# Editing a helical minibinder against an SCP2 domain

The starting design is a 67-residue helical minibinder that the model cannot place on its target with any confidence. That target is an SCP2 sterol-binding domain-containing protein from an Anaerolineae bacterium, possibly just one domain of it. Every structure and outcome here is a prediction, with no binding experiment behind it.

Target sequence: MSTEKRVRRIFEKLPETFVPENAQGVKATIQFHLTGDGSGDWLVSIADGRVLVEERQIDKADLTLTLSAADYAAITSGESSAMILYALGRIKADGNLSLVMKFREMFDPSRVDQ

Starting binder: PFTLREQAEQLIRVAEYNPEARKGGRGRRLAAVFRYLLDEAEADGDERLARRVRREYRRYFPEIARQ

Folding the sequences together gives this model.
């Protein structure tokens, strides 16, 4: 599967992994700026226990994450650690880093309703 | 996903085998991740891991440890 298809699938499935009980009181926008092969801009909006994922760019998100599409796909597949890639300078984070940890709590890939 | 111990071991390996990552802005970032993992190991009560992370932090970032 190409990196572009992997990334698109990740974001299409993201709402299905959403854990509303871990997002109570959260109102946040998280902008993913993905570079390289499979590049794109994805906006994740959380409010009122709901999530919306759009292929879209906004001027000011609460957190903006910049990394290659390949690195993001590797993180979601468990091939790479986000923390290690951040330490290597492969992830640029602008905004509140606690939202990175909150993102991990709000989206659980093992919680598939199928 | 990686456990705290697995992430600490990977970080130590990064510092050991990537000298460029220990310097400049990347060095400050790497040092910050060492401190974060040290704090997490202490919060978990994993004294052996905390001691290991602290030792490698001091080994690779002695100038930062002095400041």
């Amino acid at each position: 599967m190409s990196t572009e298809k992997r990334v698109r699938r990740i974001f299409e499935k993201l709402p299905e992994t959403f854990v509303p009980e871990n997002a109570q009181g959260v109102k946040a926008t998280i902008q993913f700026h993905l570079t390289g092969d499979g590049s794109g801009d994805w906006l994740v909006s959380i409010a009122d226990g709901r999530v919306l994922v759009e292929e879209r760019q906004i001027d000011k998100a609460d957190l903006t994450l910049t990394l290659s599409a390949a690195d993001y796909a590797a993180i979601t597949s468990g091939e790479s650690s986000a923390m290690i890639l951040y330490a290597l300078g492969r992830i640029k984070a602008d905004g509140n880093l606690s939202l990175v940890m909150k993102f991990r709590e709000m989206f659980d890939p093992s919680r598939v309703d199928q | 996903p990686f456990t705290l111990r697995e992430q600490a071991e990977q970080l130590i390996r990064v510092a050991e085998y990537n000298p460029e990552a220990r310097k400049g802005g990347r060095g400050r970032r790497l040092a910050a991740v060492f401190r974060y993992l040290l704090d997490e190991a202490e919060a978990d009560g994993d004294e052996r891991l905390a001691r290991r992370v602290r030792r490698e932090y001091r080994r690779y970032f002695p100038e930062i440890a002095r400041q």

Each trial edits the parent, meaning the best design so far. Residues belong to the binder unless marked as the target's.

## Trial 1: Q7L, Q10A, L11W

With Q7L, Q10A and L11W in helix 1, predicted affinity is lower. Neither parent nor variant has a reliable pose, so contacts cannot explain why this more hydrophobic helix fares worse.

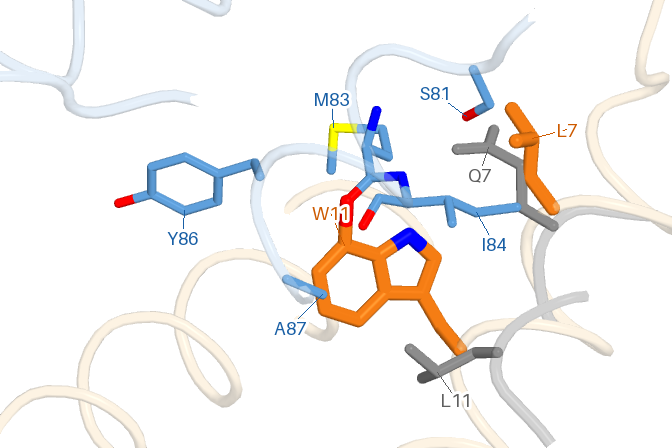
L11W and Q7L near target S81, M83 and I84, with old side chains gray, new ones orange and target residues blue. Throughout, dashed lines are the polar contacts of just the one model drawn; the text goes by what most predictions agree on, which may be fewer bonds.

## Trial 2: Q7N, Q10M

Q7N and Q10M make the design more likely to bind, by the model. A defined pose appears: N7 hydrogen-bonds to target S81 and rests against target M83, while M10 lies on target I84. A short amide plausibly suits the serine hydroxyl, and methionine the nonpolar isoleucine, though their contributions cannot be separated. Both edits carry forward.

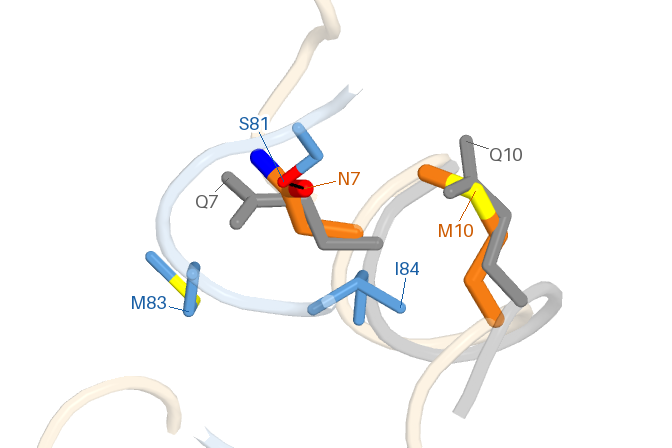
Q7N and Q10M beside target S81, M83 and I84.

## Trial 3: P1Q, L11W, R29V, Y36R

Together, P1Q, L11W, R29V and Y36R are predicted to destabilize the complex greatly. In the parent, P1 grazes target G78, L11 meets target I84, R29 hydrogen-bonds to the backbone of target Y86 and I91, and Y36 covers target M83 and M101 while bonding to target R104. The variant has no dependable pose. Valine cannot make arginine's side-chain hydrogen bonds, and R36 might repel target R104.

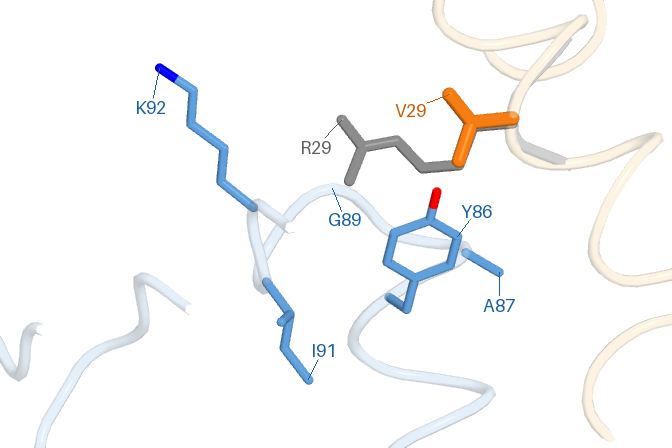
R29V, overlaid on the parent's pose, with target Y86, G89 and I91.

## Trial 4: V14I, L37F

The V14I and L37F variant is expected to be a weaker binder. Both edits enlarge hydrophobic residues at the interface, where V14 touches target L88 and L37 touches target M83. The pose becomes uncertain, leaving the cause unexplained.

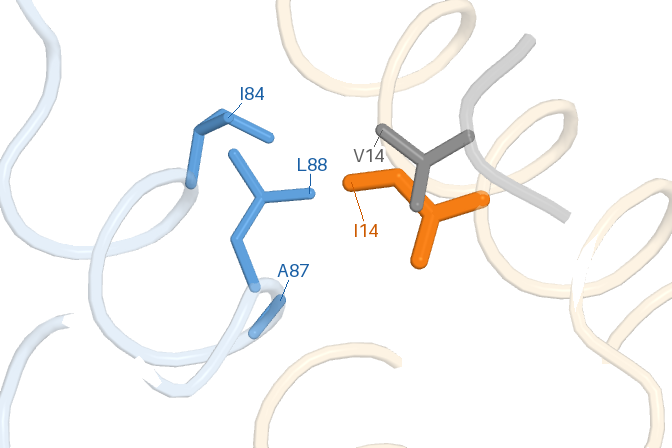
V14I near target I84, A87 and L88.

## Trial 5: P1M, F2Y

P1M and F2Y lower the predicted affinity. The parent's N-terminus follows a target loop, with P1 just reaching target G78 and F2 lying across target E79, S80 and S81. Losing proline's rigidity or adding a hydroxyl could disturb that fit, but the variant docks too uncertainly to tell.

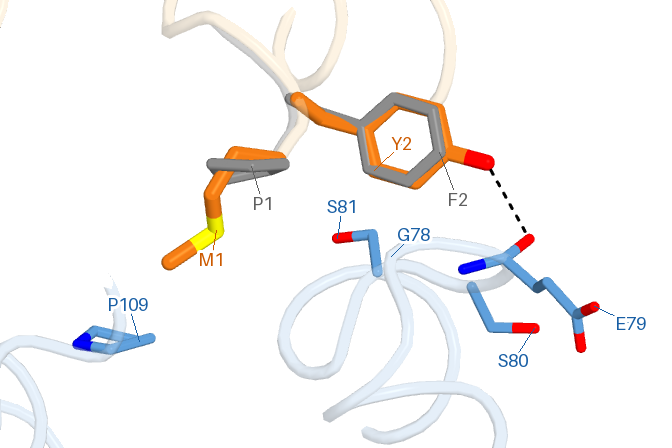
F2Y and P1M by target G78, E79, S80 and S81.

## Trial 6: V33F, L37I

After V33F and L37I, the design is much less likely to bind, by the model. V33 nestles among target M83, Y86 and A87, and L37 also leans on target M83. No clear pose survives. Phenylalanine may be too large for valine's space, although isoleucine's different branching could also matter.

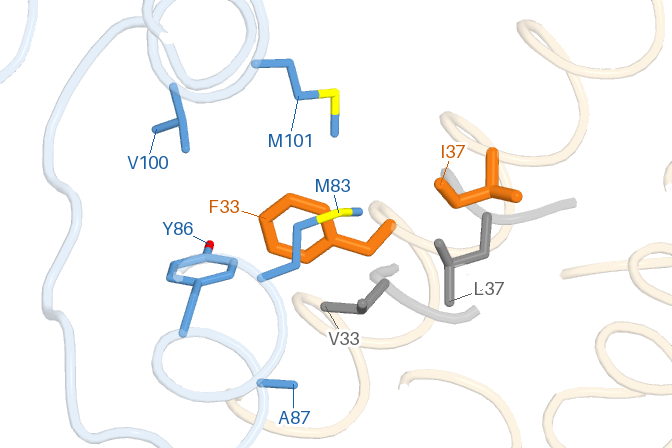
V33F and L37I facing target M83, Y86 and A87.

## Trial 7: N7V, R26K

N7V with R26K is predicted to destabilize the complex. In the parent, N7 hydrogen-bonds to target S81 and R26 to the backbone of target L88. Valine has no polar side-chain group and lysine has less reach than arginine, which may be why the placement turns unreliable.

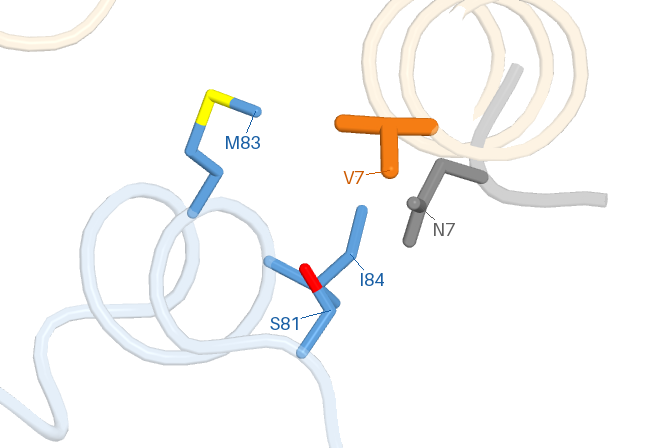
N7V next to target S81, M83 and I84.

## Trial 8: V14I, L30V, A43R

With V14I, L30V and A43R, predicted affinity is higher. I14 keeps valine's contact with target L88 and also reaches target I84. V30 settles against target A87, which L30 only brushed, while V33 loses touch with that alanine. Position 43 makes no lasting contact before or after. Closer hydrophobic fit is a reasonable explanation, and all three edits enter the parent.

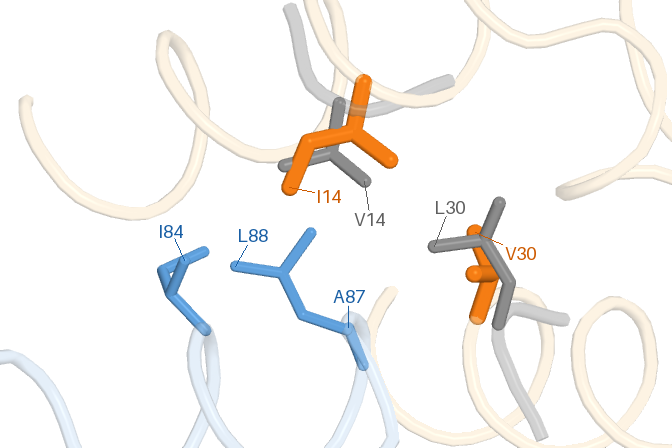
V14I and L30V with target I84, A87 and L88.

## Trial 9: R26Y, Y36K

R26Y and Y36K give what is expected to be a far weaker binder. R26 lies against target L88 in this parent, whereas Y26 only skims target A87 and L88. K36 retains tyrosine's contact with target M83 but loses target M101 and brings a positive charge close to target R104. Repulsion and poorer packing probably both contribute.

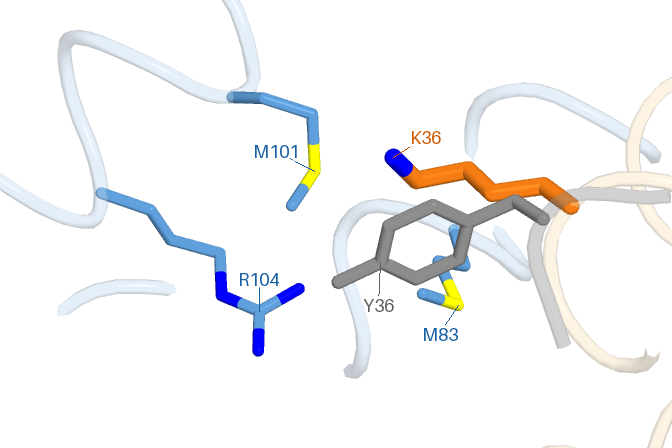
Y36K among target M83, M101 and R104.

## Trial 10: N7Q, R26K, R29M, L37Q

Combining N7Q, R26K, R29M and L37Q lowers predicted affinity sharply, and the pose is no longer trustworthy. The parent's N7 and R26 meet target S81 and L88, respectively. Methionine cannot replace R29's hydrogen bond to target Y86, and Q37 puts a polar group where leucine met target M83; either could be costly.

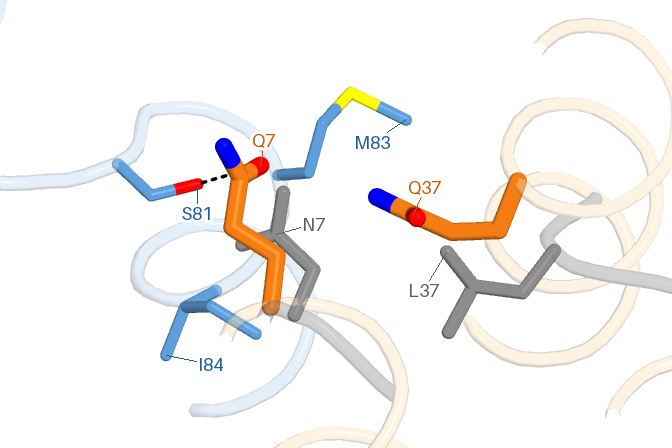
N7Q and L37Q near target S81, M83 and I84.

## Trial 11: M10Q, R26A, V30L

M10Q, R26A and V30L leave predicted affinity about unchanged, so the parent stays. Q10 rests on target I84 as methionine did, A26 gives up target L88, and L30 makes only glancing contact with target A87. Meanwhile, F2 trades target E79 for target I84, which I14 releases. Positions 10, 26 and 30 seem to have some latitude, unless opposing effects cancel.

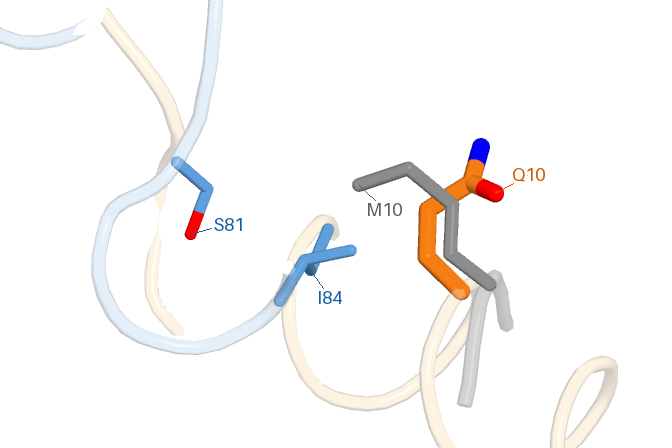
M10Q beside target S81 and I84.

## Trial 12: M10Y, L11F, V30L, Y36V

M10Y, L11F, V30L and Y36V make binding far less likely, by the model, with no settled pose. Aromatic rings replacing M10 and L11 may crowd target I84, and valine may be too short to reach target M83 and M101 as Y36 does. V30L, facing target A87, was tolerated in the previous combination.

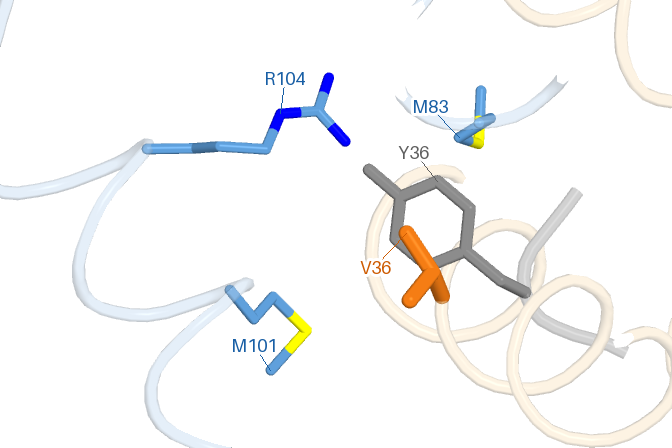
Y36V with target M83, M101 and R104.

## Trial 13: L11F, R29L, L37F

The set L11F, R29L and L37F is predicted to destabilize the complex severely. Rings replace the leucines touching target I84 and M83, and L29 cannot donate arginine's hydrogen bond to the backbone of target Y86. Without a credible pose, crowding and the missing bond both remain guesses.

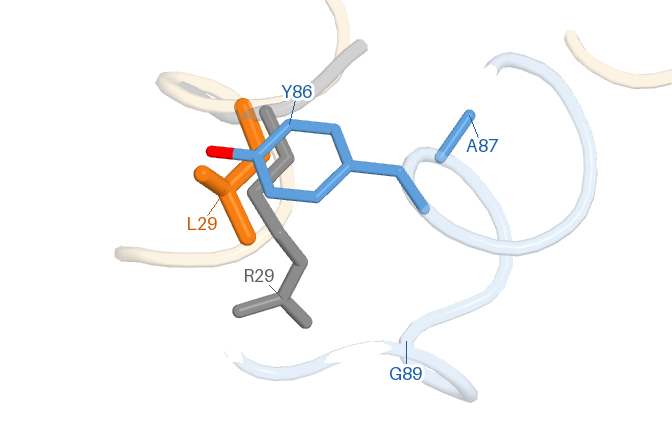
R29L, superimposed on the parent's pose, near target Y86, A87 and G89.

## Trial 14: M10F, R26L, R29L

For M10F, R26L and R29L, predicted affinity is much lower. The parent's residues meet target I84, L88 and Y86, respectively, while the variant cannot be placed reliably. Extra hydrophobicity seems a poor substitute for R29's backbone hydrogen bond, though the ring at position 10 may also interfere.

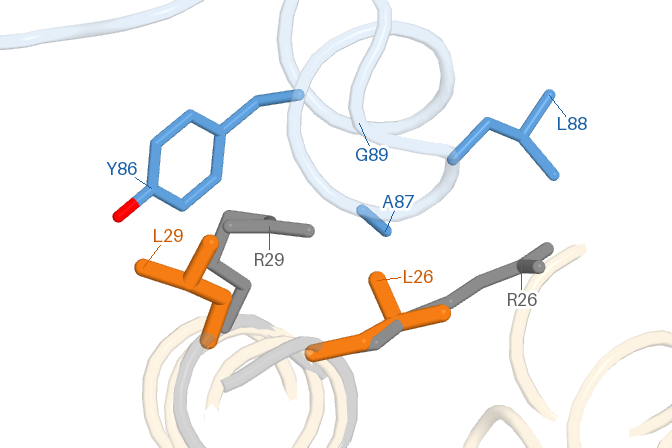
R29L and R26L, overlaid on the parent's pose, with target Y86, A87, L88 and G89.

## Trial 15: P1L, F2R, I14L, R26A

Carrying P1L, F2R, I14L and R26A, the design is expected to be a much weaker binder. Its docking is unresolved. The edits remove the proline near target G78 and the ring along target E79 to S81, reshape the side chain on target I84 and L88, and truncate another on target L88. R26A was tolerated in trial 11, so suspicion falls more on the others.

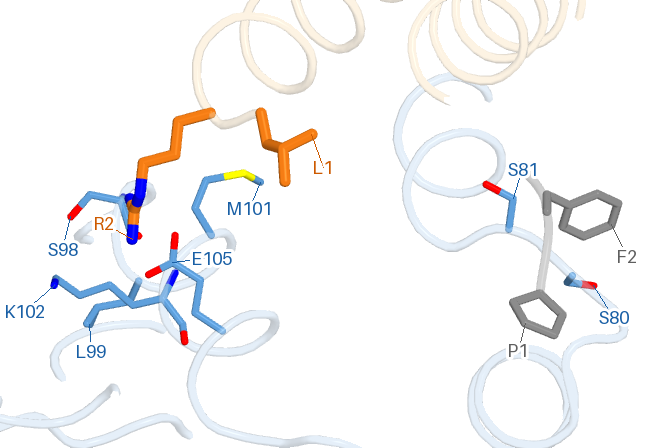
F2R and P1L, laid onto the parent's pose, with target S80, S81, S98, M101 and E105.

## Trial 16: R26A, L37F

R26A and L37F are predicted to stabilize the complex. A26 lets go of target L88, but F37 spans target M83 and I84, where leucine reached only the methionine. V33 regains target A87, and N7 slips off target M83. The broader ring may help, yet L37F also appeared in unfavorable trials 4 and 13, so any benefit seems to depend on the accompanying residues. Both edits are kept.

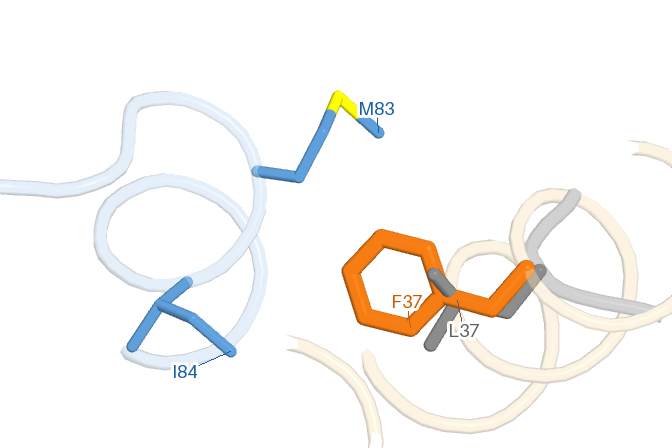
L37F against target M83 and I84.

## Trial 17: P1S, N7Q, Y36L, Y60F

With P1S, N7Q, Y36L and Y60F, the design is expected to be a stronger binder. S1 forms a backbone-to-backbone hydrogen bond with target G78, which proline only grazed. Q7 preserves the hydrogen bond to target S81 and now also lies against it. L36 leaves tyrosine's partners, target M83, M101 and R104, for target L97 and S98. E40 picks up target M101, F37 loses target I84, and position 60 still has no steady contact.

Better anchoring on the target loop and repacking around position 36 could each explain the gain. All four edits are retained.

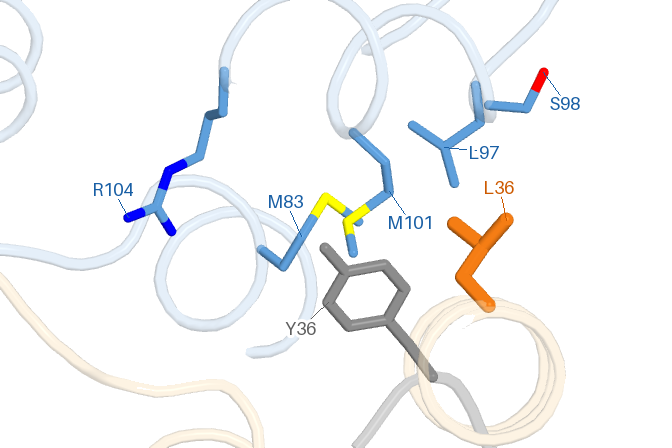
Y36L among target M83, L97, S98, M101 and R104.

## The resulting design

The trial 17 design is the best overall, with a confidently modelled interface and far higher predicted affinity than the start.

Final binder: SFTLREQAEMLIRIAEYNPEARKGGAGRRVAAVFRLFLDEAERDGDERLARRVRREYRRFFPEIARQ

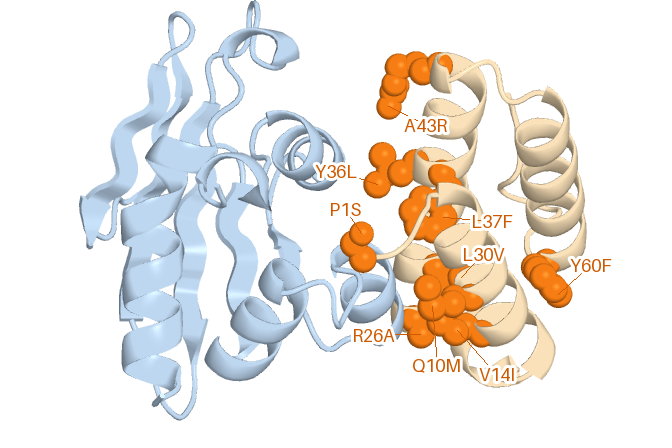
The final complex, with the target pale blue, the binder pale orange and side chains that differ from the start as orange spheres.

## What this target wants

The predictions favor fitted hydrophobic side chains around the target helix bearing M83, I84, Y86, A87 and L88. Binder M10, L11 and I14 gather around target I84, small V30 and V33 meet target A87, and F37 covers target M83 and M101. L36 extends the interface to target L97 and S98.

At the edges, they favor an amide at position 7 for target S81, arginine at 29 for the backbone of target Y86, and S1 and F2 along the target loop from G78 to S81. Position 26 can be as small as alanine.

They disfavor aromatic rings at 11 or 33, replacing F2 or R29, and positive charge at 36 near target R104. These warnings all come from combined edits, so they are inferences about individual positions.